Interviewer: The target is a YdeI/OmpD-associated family protein from Staphylococcus aureus, possibly a single domain: EKSGKKVEMKKTEEYVIPKELEAKFEEMPQLEASFYKLTPGRQHQYIYHIGQAKRSETRQKRVEKYINQILEGKGMHDK

The starting binder is a nanobody: QVQLQESGGGLVQAGGSLRLSCAASGRTDSINTMGWFRQAPGKEREFVTAILMSSGRTNYADSVKGRFTISRDNAKNTAYLQMNSLKPEDTAVYYCAGGEGGISYRPRRYDYWGQGTQVTVSS

Computed backbone of the complex, before any changes:
């Protein structure tokens, strides 16, 4: 019988993290800490959106766009 | 509590091939990503490739795409790196890495490391 408390606790570990996001994490350790405090679903939204861009320059711009939202603990669609 | 053991390194002429293996033992159910990094003398350890053990999804450094192929055998908790069309620039110590998270190019995101195997490509 399954536990009713089982949640999707490992979702981000199932993905390839964009290297541009990881480079920003090395530059700003507090960004990394804030990012991994987000729910797995919110982490996935950022990873997916950033990774959709075909060019590294576009991925970098997307990372820059969301720095403050991530630091504030917000998902990609939060105001 | 997890041990990684590389094998398959050696000396090969440019254009040749080698196959590396990395066998995990111990509490292997904690490993979701296995892969390789490499380090040439005087340089930082750099990402080569990794595979998600759960899904088989892979990622490759640009410098090895089309020449290297990573694969896995979950029954043996083993990852394989087929290295074709080797170049002198591929000369390095190759380290197997294992982690609980997704694929990352950063060495610090990996919790388990092998001792390394030397790959030398002569011109």
């Amino acid at each position: 019988e399954k536990s009713g408390k089982k949640v999707e606790m490992k979702k981000t570990e199932e993905y390839v993290i964009p290297k541009e996001l990881e480079a920003k994490f090395e530059e700003m350790p507090q960004l990394e800490a804030s990012f991994y405090k987000l729910t797995p679903g919110r982490q996935h939204q950022y990873i997916y959106h950033i990774g959709q861009a075909k060019r590294s320059e576009t991925r970098q711009k997307r990372v820059e766009k969301y720095i403050n939202q991530i630091l504030e603990g917000k998902g990609m669609h939060d105001k | 509590q997890v041990q990684l053991q590389e094998s398959g390194g050696g000396l090969v002429q440019a254009g040749g091939s080698l196959r590396l293996s990395c066998a995990a033992s111990g509490r292997t159910d904690s490993i979701n990503t296995m892969g390789w990094f490499r380090q040439a003398p005087g340089k930082e350890r750099e990402f080569v490739t990794a595979i998600l053990m759960s899904s088989g999804r892979t990622n490759y450094a640009d410098s090895v795409k089309g020449r290297f192929t990573i694969s896995r055998d979950n029954a043996k908790n083993t990852a394989y790196l087929q290295m074709n069309s080797l170049k002198p620039e591929d000369t390095a110590v190759y380290y197997c890495a294992g982690g609980e998270g997704g694929i990352s190019y950063r060495p610090r995101r990996y919790d388990y490391w092998g001792q390394g195997t030397q790959v030398t490509v002569s011109s």

How does it sit?

Designer: It has no reliably predicted position on the target. All structures and binding effects here are computed, not measured. Numbering is sequential along each chain, with no antibody scheme.

Interviewer: Briefly: p.Leu52Phe + p.Gly99Ser and predicted binding?

Designer: Improves it greatly, making this the running best. A defined pose appears, with Phe52 in CDR2 lying against the target's loop at Glu14, Tyr15 and Val16. Ser99 in CDR3 makes no lasting contact, so I suspect the broad aromatic ring matters more, though neither replacement is isolated.

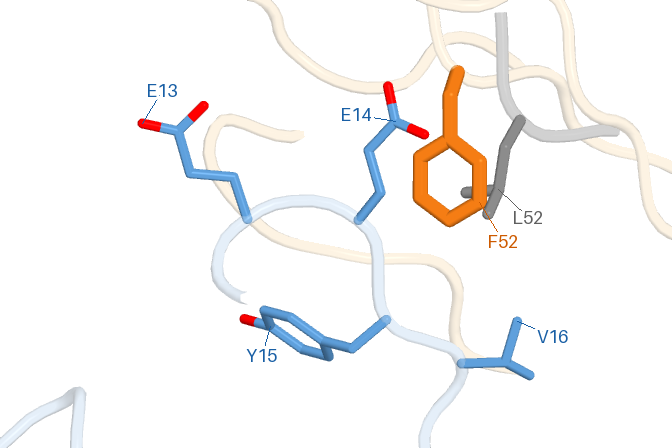
Binder p.Leu52Phe beside target Glu14, Tyr15 and Val16, with the old side chain gray, the new one orange and the target blue. Each close-up shows one of several predicted models, with close polar atoms joined by dashes; the text goes by what most predictions agree on, which may be fewer bonds.

Interviewer: How does p.Phe52Asn + p.Arg106Asn compare with the running best in predicted affinity?

Designer: It falls far short, with no dependable pose. Besides the Phe52 ring, it gives up Arg106 in CDR3, which rests on the target's Glu22, Phe25 and Glu26 and forms salt bridges to Glu22 and Glu32. Short, neutral asparagine probably suits neither role.

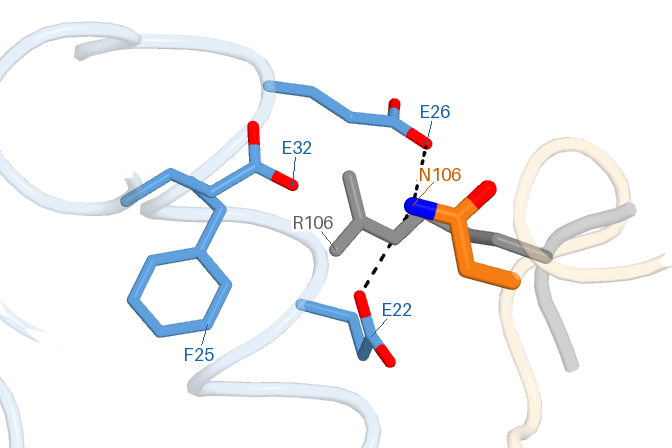
Binder p.Arg106Asn near target Glu22, Phe25, Glu26 and Glu32.

Interviewer: Is p.Phe52Leu + p.Ser104Tyr a stronger or weaker binder in the prediction?

Designer: Much weaker. Leu52 reaches only the target's Glu14, leaving Tyr15 and Val16. In CDR3, Tyr104 trades serine's hydrogen bond to target Glu22 for packing against it and Ile17. Contacts appear elsewhere, but binder Arg57 and Gly102 lose their hold on the target loop.

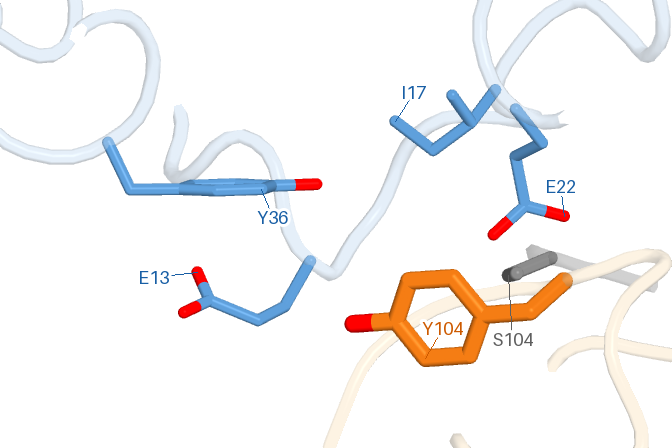
Binder p.Ser104Tyr near target Ile17, Glu22 and Tyr36.

Interviewer: True or false: p.Arg57Ala + p.Gly102Arg changes predicted binding very little.

Designer: False; it deteriorates sharply, and the pose becomes uncertain. Alanine cannot keep the salt bridge from Arg57 in CDR2 to the target's Glu14. Gly102 in CDR3 hydrogen-bonds through its backbone to target Tyr15, and a charged arginine may fit poorly there.

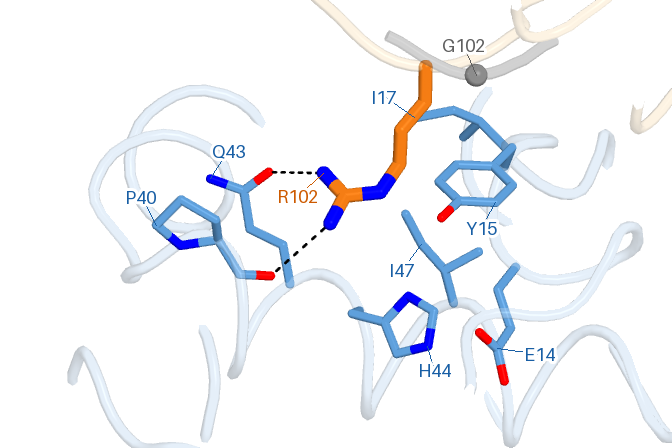
Binder p.Gly102Arg near target Tyr15, Ile17 and Ile47.

Interviewer: Is p.Ile103Trp + p.Arg109Met modelled as tighter or looser than the running best?

Designer: Far looser, without a settled pose. Both positions are in CDR3. Ile103 pairs backbone to backbone with the target's Tyr15 and Ile17 and touches Val16; bulky tryptophan might disrupt that pairing. Arg109 lies against target Tyr36 and forms a salt bridge to Glu32, which methionine cannot make.

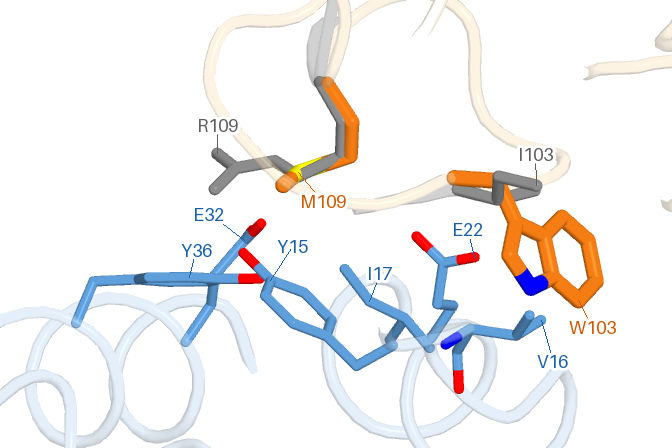
Binder p.Ile103Trp + p.Arg109Met laid onto the earlier pose, near target Val16, Glu32 and Tyr36.

Interviewer: Is the nanobody expected to bind better with p.Ser55Asn + p.Gly102Pro?

Designer: No, worse. Ser55 in CDR2 hydrogen-bonds twice to the target's Glu14, whereas Asn55 makes no stable contact, and the binder's Arg57 salt bridge goes too. Pro102 swaps a backbone hydrogen bond for packing on target Tyr15 and Ile17, apparently too little compensation.

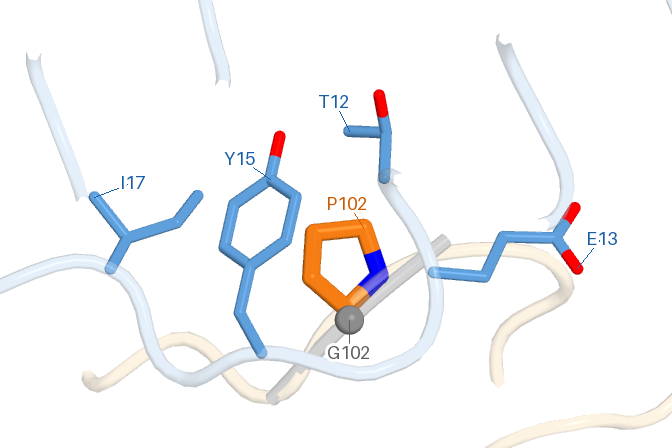
Binder p.Gly102Pro near target Tyr15 and Ile17.

Interviewer: Briefly: p.Asn32Lys + p.Phe52Ile and predicted binding?

Designer: Impairs it severely. Binder position 32, in CDR1, has no consistent contact either way. Ile52 keeps the target's Glu14 and Tyr15 but misses Val16, the pose moves, and binder Ser55 and Gly102 lose backbone hydrogen bonds. A branched side chain seems a poor substitute for the flat ring.

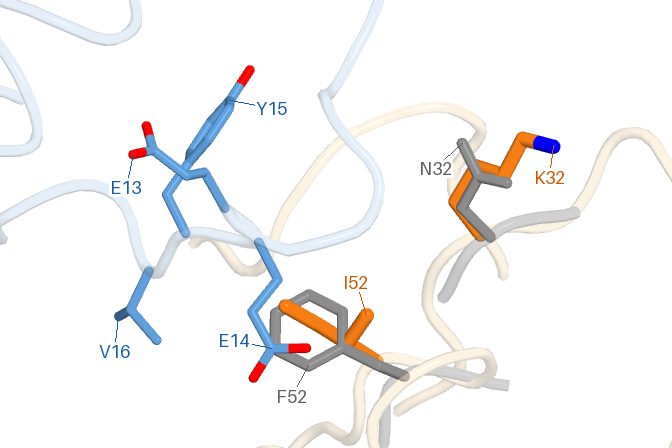
Binder p.Asn32Lys + p.Phe52Ile, with target Glu14, Tyr15 and Val16.

Interviewer: How does the computed affinity of p.Ser104Asn + p.Tyr105Thr compare with the running best?

Designer: It falls well below, and no clear pose emerges. Ser104 and the backbone of Tyr105 both hydrogen-bond to Glu22 on a target helix, while the tyrosine leans on target Lys19. Changing both neighbours may unsettle this stretch of CDR3.

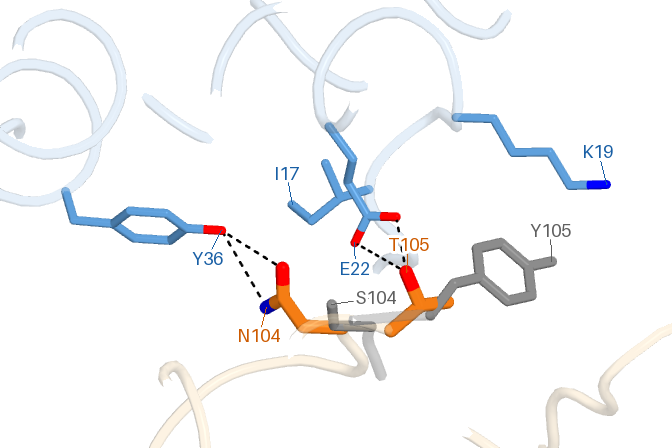
Binder p.Ser104Asn + p.Tyr105Thr near target Lys19 and Glu22.

Interviewer: Is p.Ser104Tyr + p.Arg108Lys predicted to be stronger or weaker?

Designer: Stronger, and it becomes the running best. Tyr104 gives up the bond to the target's Glu22 but hydrogen-bonds to Tyr15 and packs against Tyr15 and Ile17. Lys108 in CDR3 preserves arginine's salt bridge to target Glu32. Binder Tyr105 gains target Val16 and Ile17, though Gly102 loses its backbone bond. The earlier Tyr104 mutant may therefore have suffered mainly from losing Phe52.

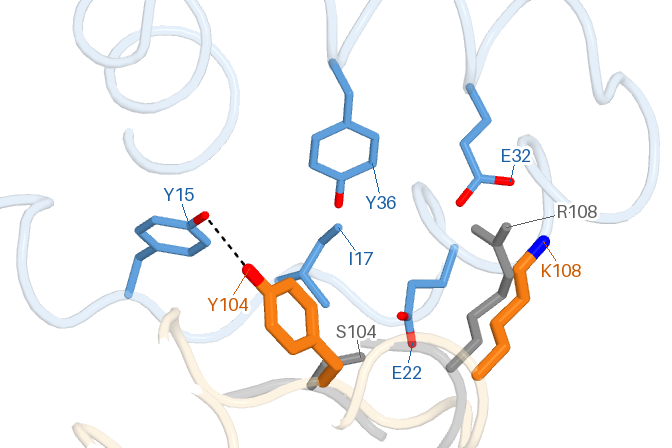
Binder p.Ser104Tyr + p.Arg108Lys near target Tyr15, Ile17 and Glu32.

Interviewer: True or false: p.Phe52Leu + p.Ser55His + p.Tyr105His + p.Arg106Tyr barely changes predicted binding.

Designer: False; it deteriorates greatly, leaving no trustworthy pose. Phe52 and Ser55 hold the target loop, Tyr105 spans loop and helix, and Arg106 pairs with target Glu22, Glu26 and Glu32. With all four gone, I cannot apportion the loss.

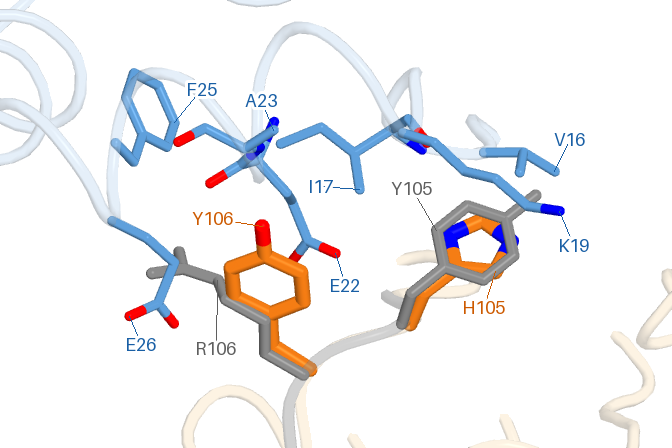
Binder p.Tyr105His + p.Arg106Tyr laid onto the earlier pose, near target Val16, Lys19, Glu22 and Glu26.

Interviewer: Is p.Asn32Lys + p.Arg57Lys + p.Gly102Met + p.Tyr104Ser modelled as tighter or looser?

Designer: Tighter, so all four carry forward in the running best. Where glycine only grazed the target's Tyr15, Met102 nestles against Tyr15, Ile17 and Ile47. Ser104 regains its bond to target Glu22. Lys57 merely brushes target Glu14, losing the salt bridge, and Lys32 has no regular contact. Flexible, nonpolar methionine plausibly takes over the patch Tyr104 covered, but the gain belongs to the combination.

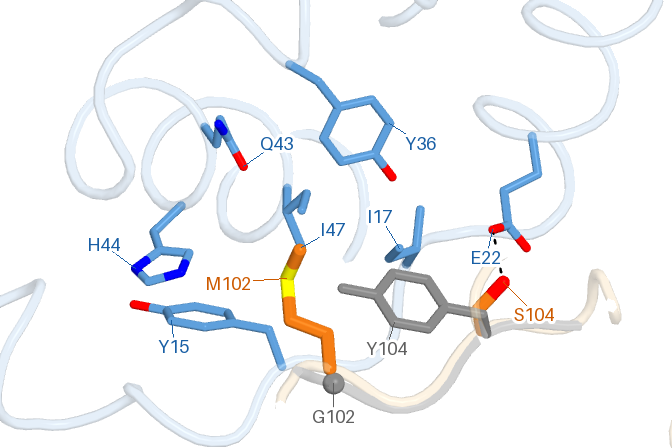
Binder p.Gly102Met + p.Tyr104Ser near target Tyr15, Ile17, Glu22 and Ile47.

Interviewer: Is binding expected to be better with p.Ile31Thr + p.Glu100Thr?

Designer: No, about the same, and the running best stands. Neither position 31 in CDR1 nor 100 in CDR3 engages the target consistently, before or after, which probably explains the tolerance.

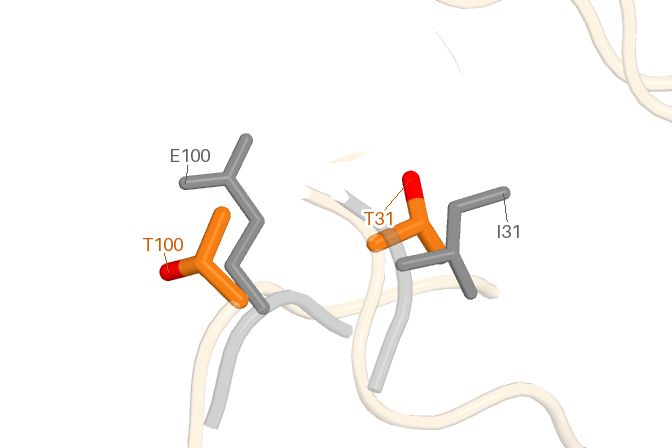
Binder p.Ile31Thr + p.Glu100Thr, with no target residue close enough to draw.

Interviewer: Briefly: p.Phe52Ile + p.Met102Lys + p.Ser104Pro + p.Tyr105Phe and predicted binding?

Designer: Impairs it badly, and the pose is no longer reliable. The Phe52 ring goes, lysine brings charge to methionine's largely nonpolar patch, and proline lacks the serine hydroxyl that can bond to target Glu22. These could mask any effect of the milder Phe105 replacement.

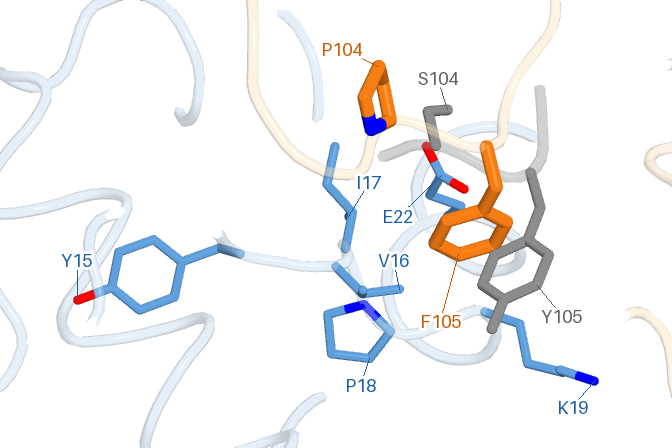
Binder p.Ser104Pro + p.Tyr105Phe laid onto the earlier pose, near target Val16, Lys19 and Glu22.

Interviewer: How does p.Ser54Arg + p.Ser55Ala compare with the running best in predicted affinity?

Designer: It falls short. Ser54 in CDR2 only skims the target's Glu14, and Arg54 finds no steady partner. Ala55 loses both hydrogen bonds to that glutamate, although binder Lys57 picks up its backbone. Together with the Asn55 mutant, this suggests serine's small hydroxyl side chain suits the spot.

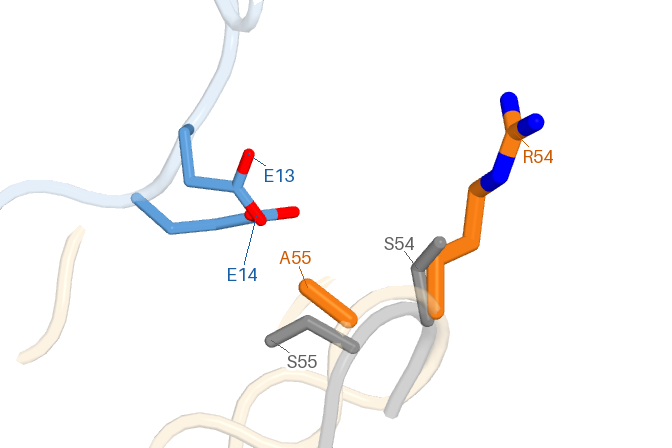
Binder p.Ser54Arg + p.Ser55Ala near target Glu13 and Glu14.

Interviewer: Is p.Phe52His + p.Lys108Arg computed to be stronger or weaker?

Designer: Much weaker. His52 keeps the target's Tyr15 but not Glu14, binder Ser55 loses a hydrogen bond, and Tyr105 leaves target Val16. Arg108 retains the salt bridge to target Glu32, so the smaller, more polar ring is the likelier cause.

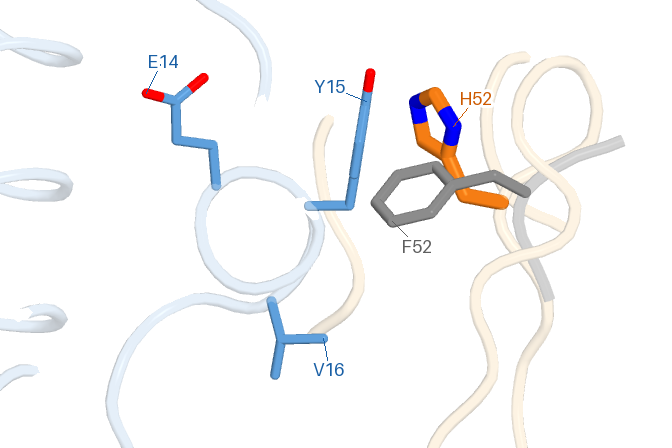
Binder p.Phe52His beside target Glu14, Tyr15 and Val16.

Interviewer: True or false: p.Ser54Asp + p.Tyr105Arg + p.Arg106Glu + p.Lys108Arg has little effect on predicted binding.

Designer: False; it deteriorates steeply, with no convincing pose. Repulsion is a reasonable guess: Glu106 replaces an arginine paired with the target's Glu26 and Glu32, Asp54 would sit near target Glu14, and Arg105 near target Lys19.

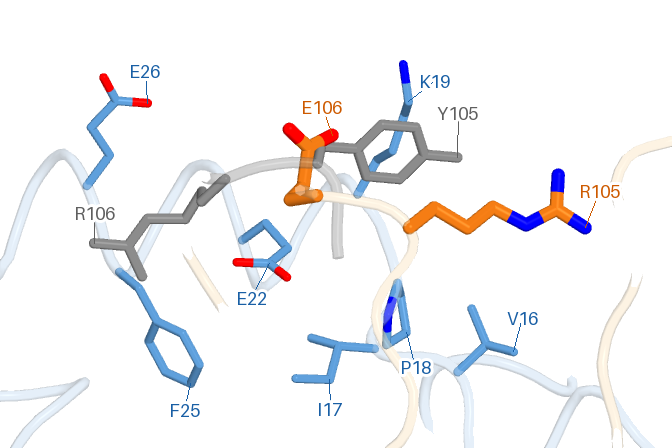
Binder p.Tyr105Arg + p.Arg106Glu near target Lys19, Glu22 and Glu26.

Interviewer: Is p.Phe52Asn + p.Arg106Tyr modelled as tighter or looser?

Designer: Far looser. Asn52 slips from the target's Glu14 and Tyr15 to Glu13. Tyr106 still lies against target Glu22 and Glu26 and bonds to the Ala23 backbone, but both salt bridges vanish. Binder Ser55, Ile103 and Tyr105 each lose a hydrogen bond, which a new Arg109 salt bridge to target Glu22 apparently cannot offset.

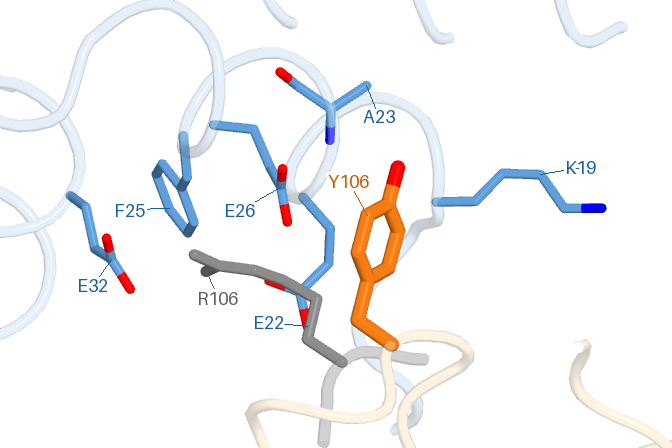
Binder p.Arg106Tyr near target Glu22, Ala23, Glu26 and Glu32.

Interviewer: Is the nanobody expected to bind better with p.Tyr105Asn + p.Lys108Glu?

Designer: No, much worse. Asn105 keeps the backbone bond to the target's Glu22 but abandons Val16 and Lys19. Glu108 loses the salt bridge to target Glu32, as one would expect of like charges.

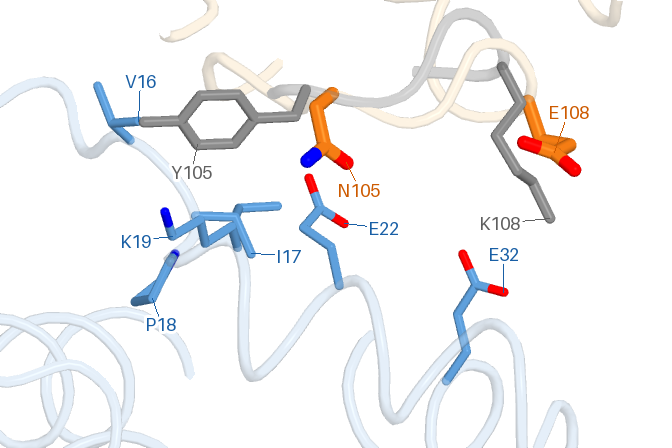
Binder p.Tyr105Asn + p.Lys108Glu near target Val16, Lys19, Glu22 and Glu32.

Interviewer: Briefly: p.Phe52Gly + p.Asn59Val + p.Tyr105Ala + p.Arg109Lys and predicted binding?

Designer: Impairs it greatly. Val59 in CDR2 touches the target's Val16 as asparagine does, and Lys109 keeps target Tyr36 while adding a salt bridge to Glu32. But Gly52 hardly reaches the target, and Ala105 keeps only its backbone bond. Losing two aromatic rings probably dominates.

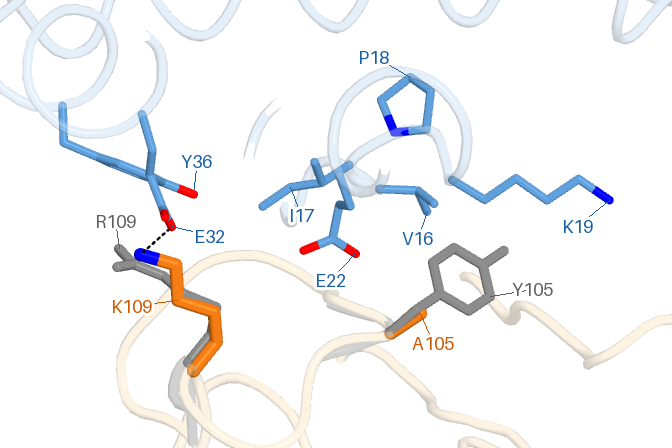
Binder p.Tyr105Ala + p.Arg109Lys near target Val16, Lys19, Glu32 and Tyr36.

Interviewer: Which design comes out best overall?

Designer: The one carrying p.Asn32Lys + p.Leu52Phe + p.Arg57Lys + p.Gly99Ser + p.Gly102Met + p.Arg108Lys. It is predicted to bind far better than the start, with a confidently modelled interface: QVQLQESGGGLVQAGGSLRLSCAASGRTDSIKTMGWFRQAPGKEREFVTAIFMSSGKTNYADSVKGRFTISRDNAKNTAYLQMNSLKPEDTAVYYCAGSEGMISYRPKRYDYWGQGTQVTVSS

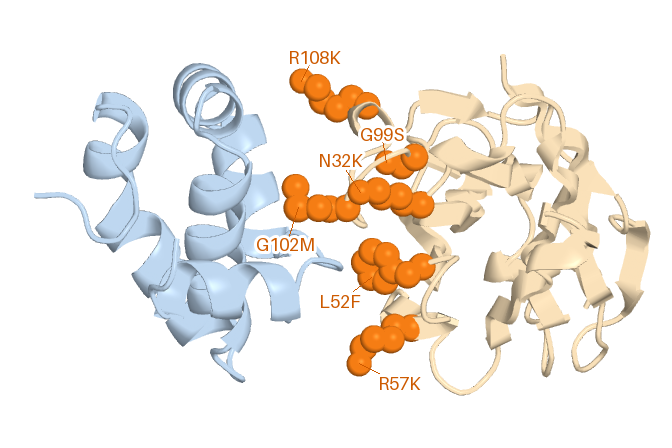
The final complex, with the target pale blue, the binder pale orange and side chains differing from the start as orange spheres.

Interviewer: What does this target want from a binder?

Designer: The predictions favor holding two regions, though every mutant combines replacements, so individual roles are inferred. On the target's Glu14 to Ile17 loop, they favor binder Phe52 for packing, Ser55 for hydrogen bonds and Ile103 for backbone pairing. The neighbouring Tyr15, Ile17 and Ile47 patch suits nonpolar bulk, from Met102 with Ser104; Tyr104 with Gly102 covers part of it.

On the target's acidic helical surface, they favor binder Ser104 bonding to Glu22, Tyr105 spanning Val16 and Lys19, Arg106 facing Glu26 and Glu32, a positive residue at 108 facing Glu32, and a long basic side chain at 109 against Tyr36.

They argue against replacing Phe52 or Ser55, shrinking Tyr105, putting charge at 102, or removing the positive charge at 106 or 108.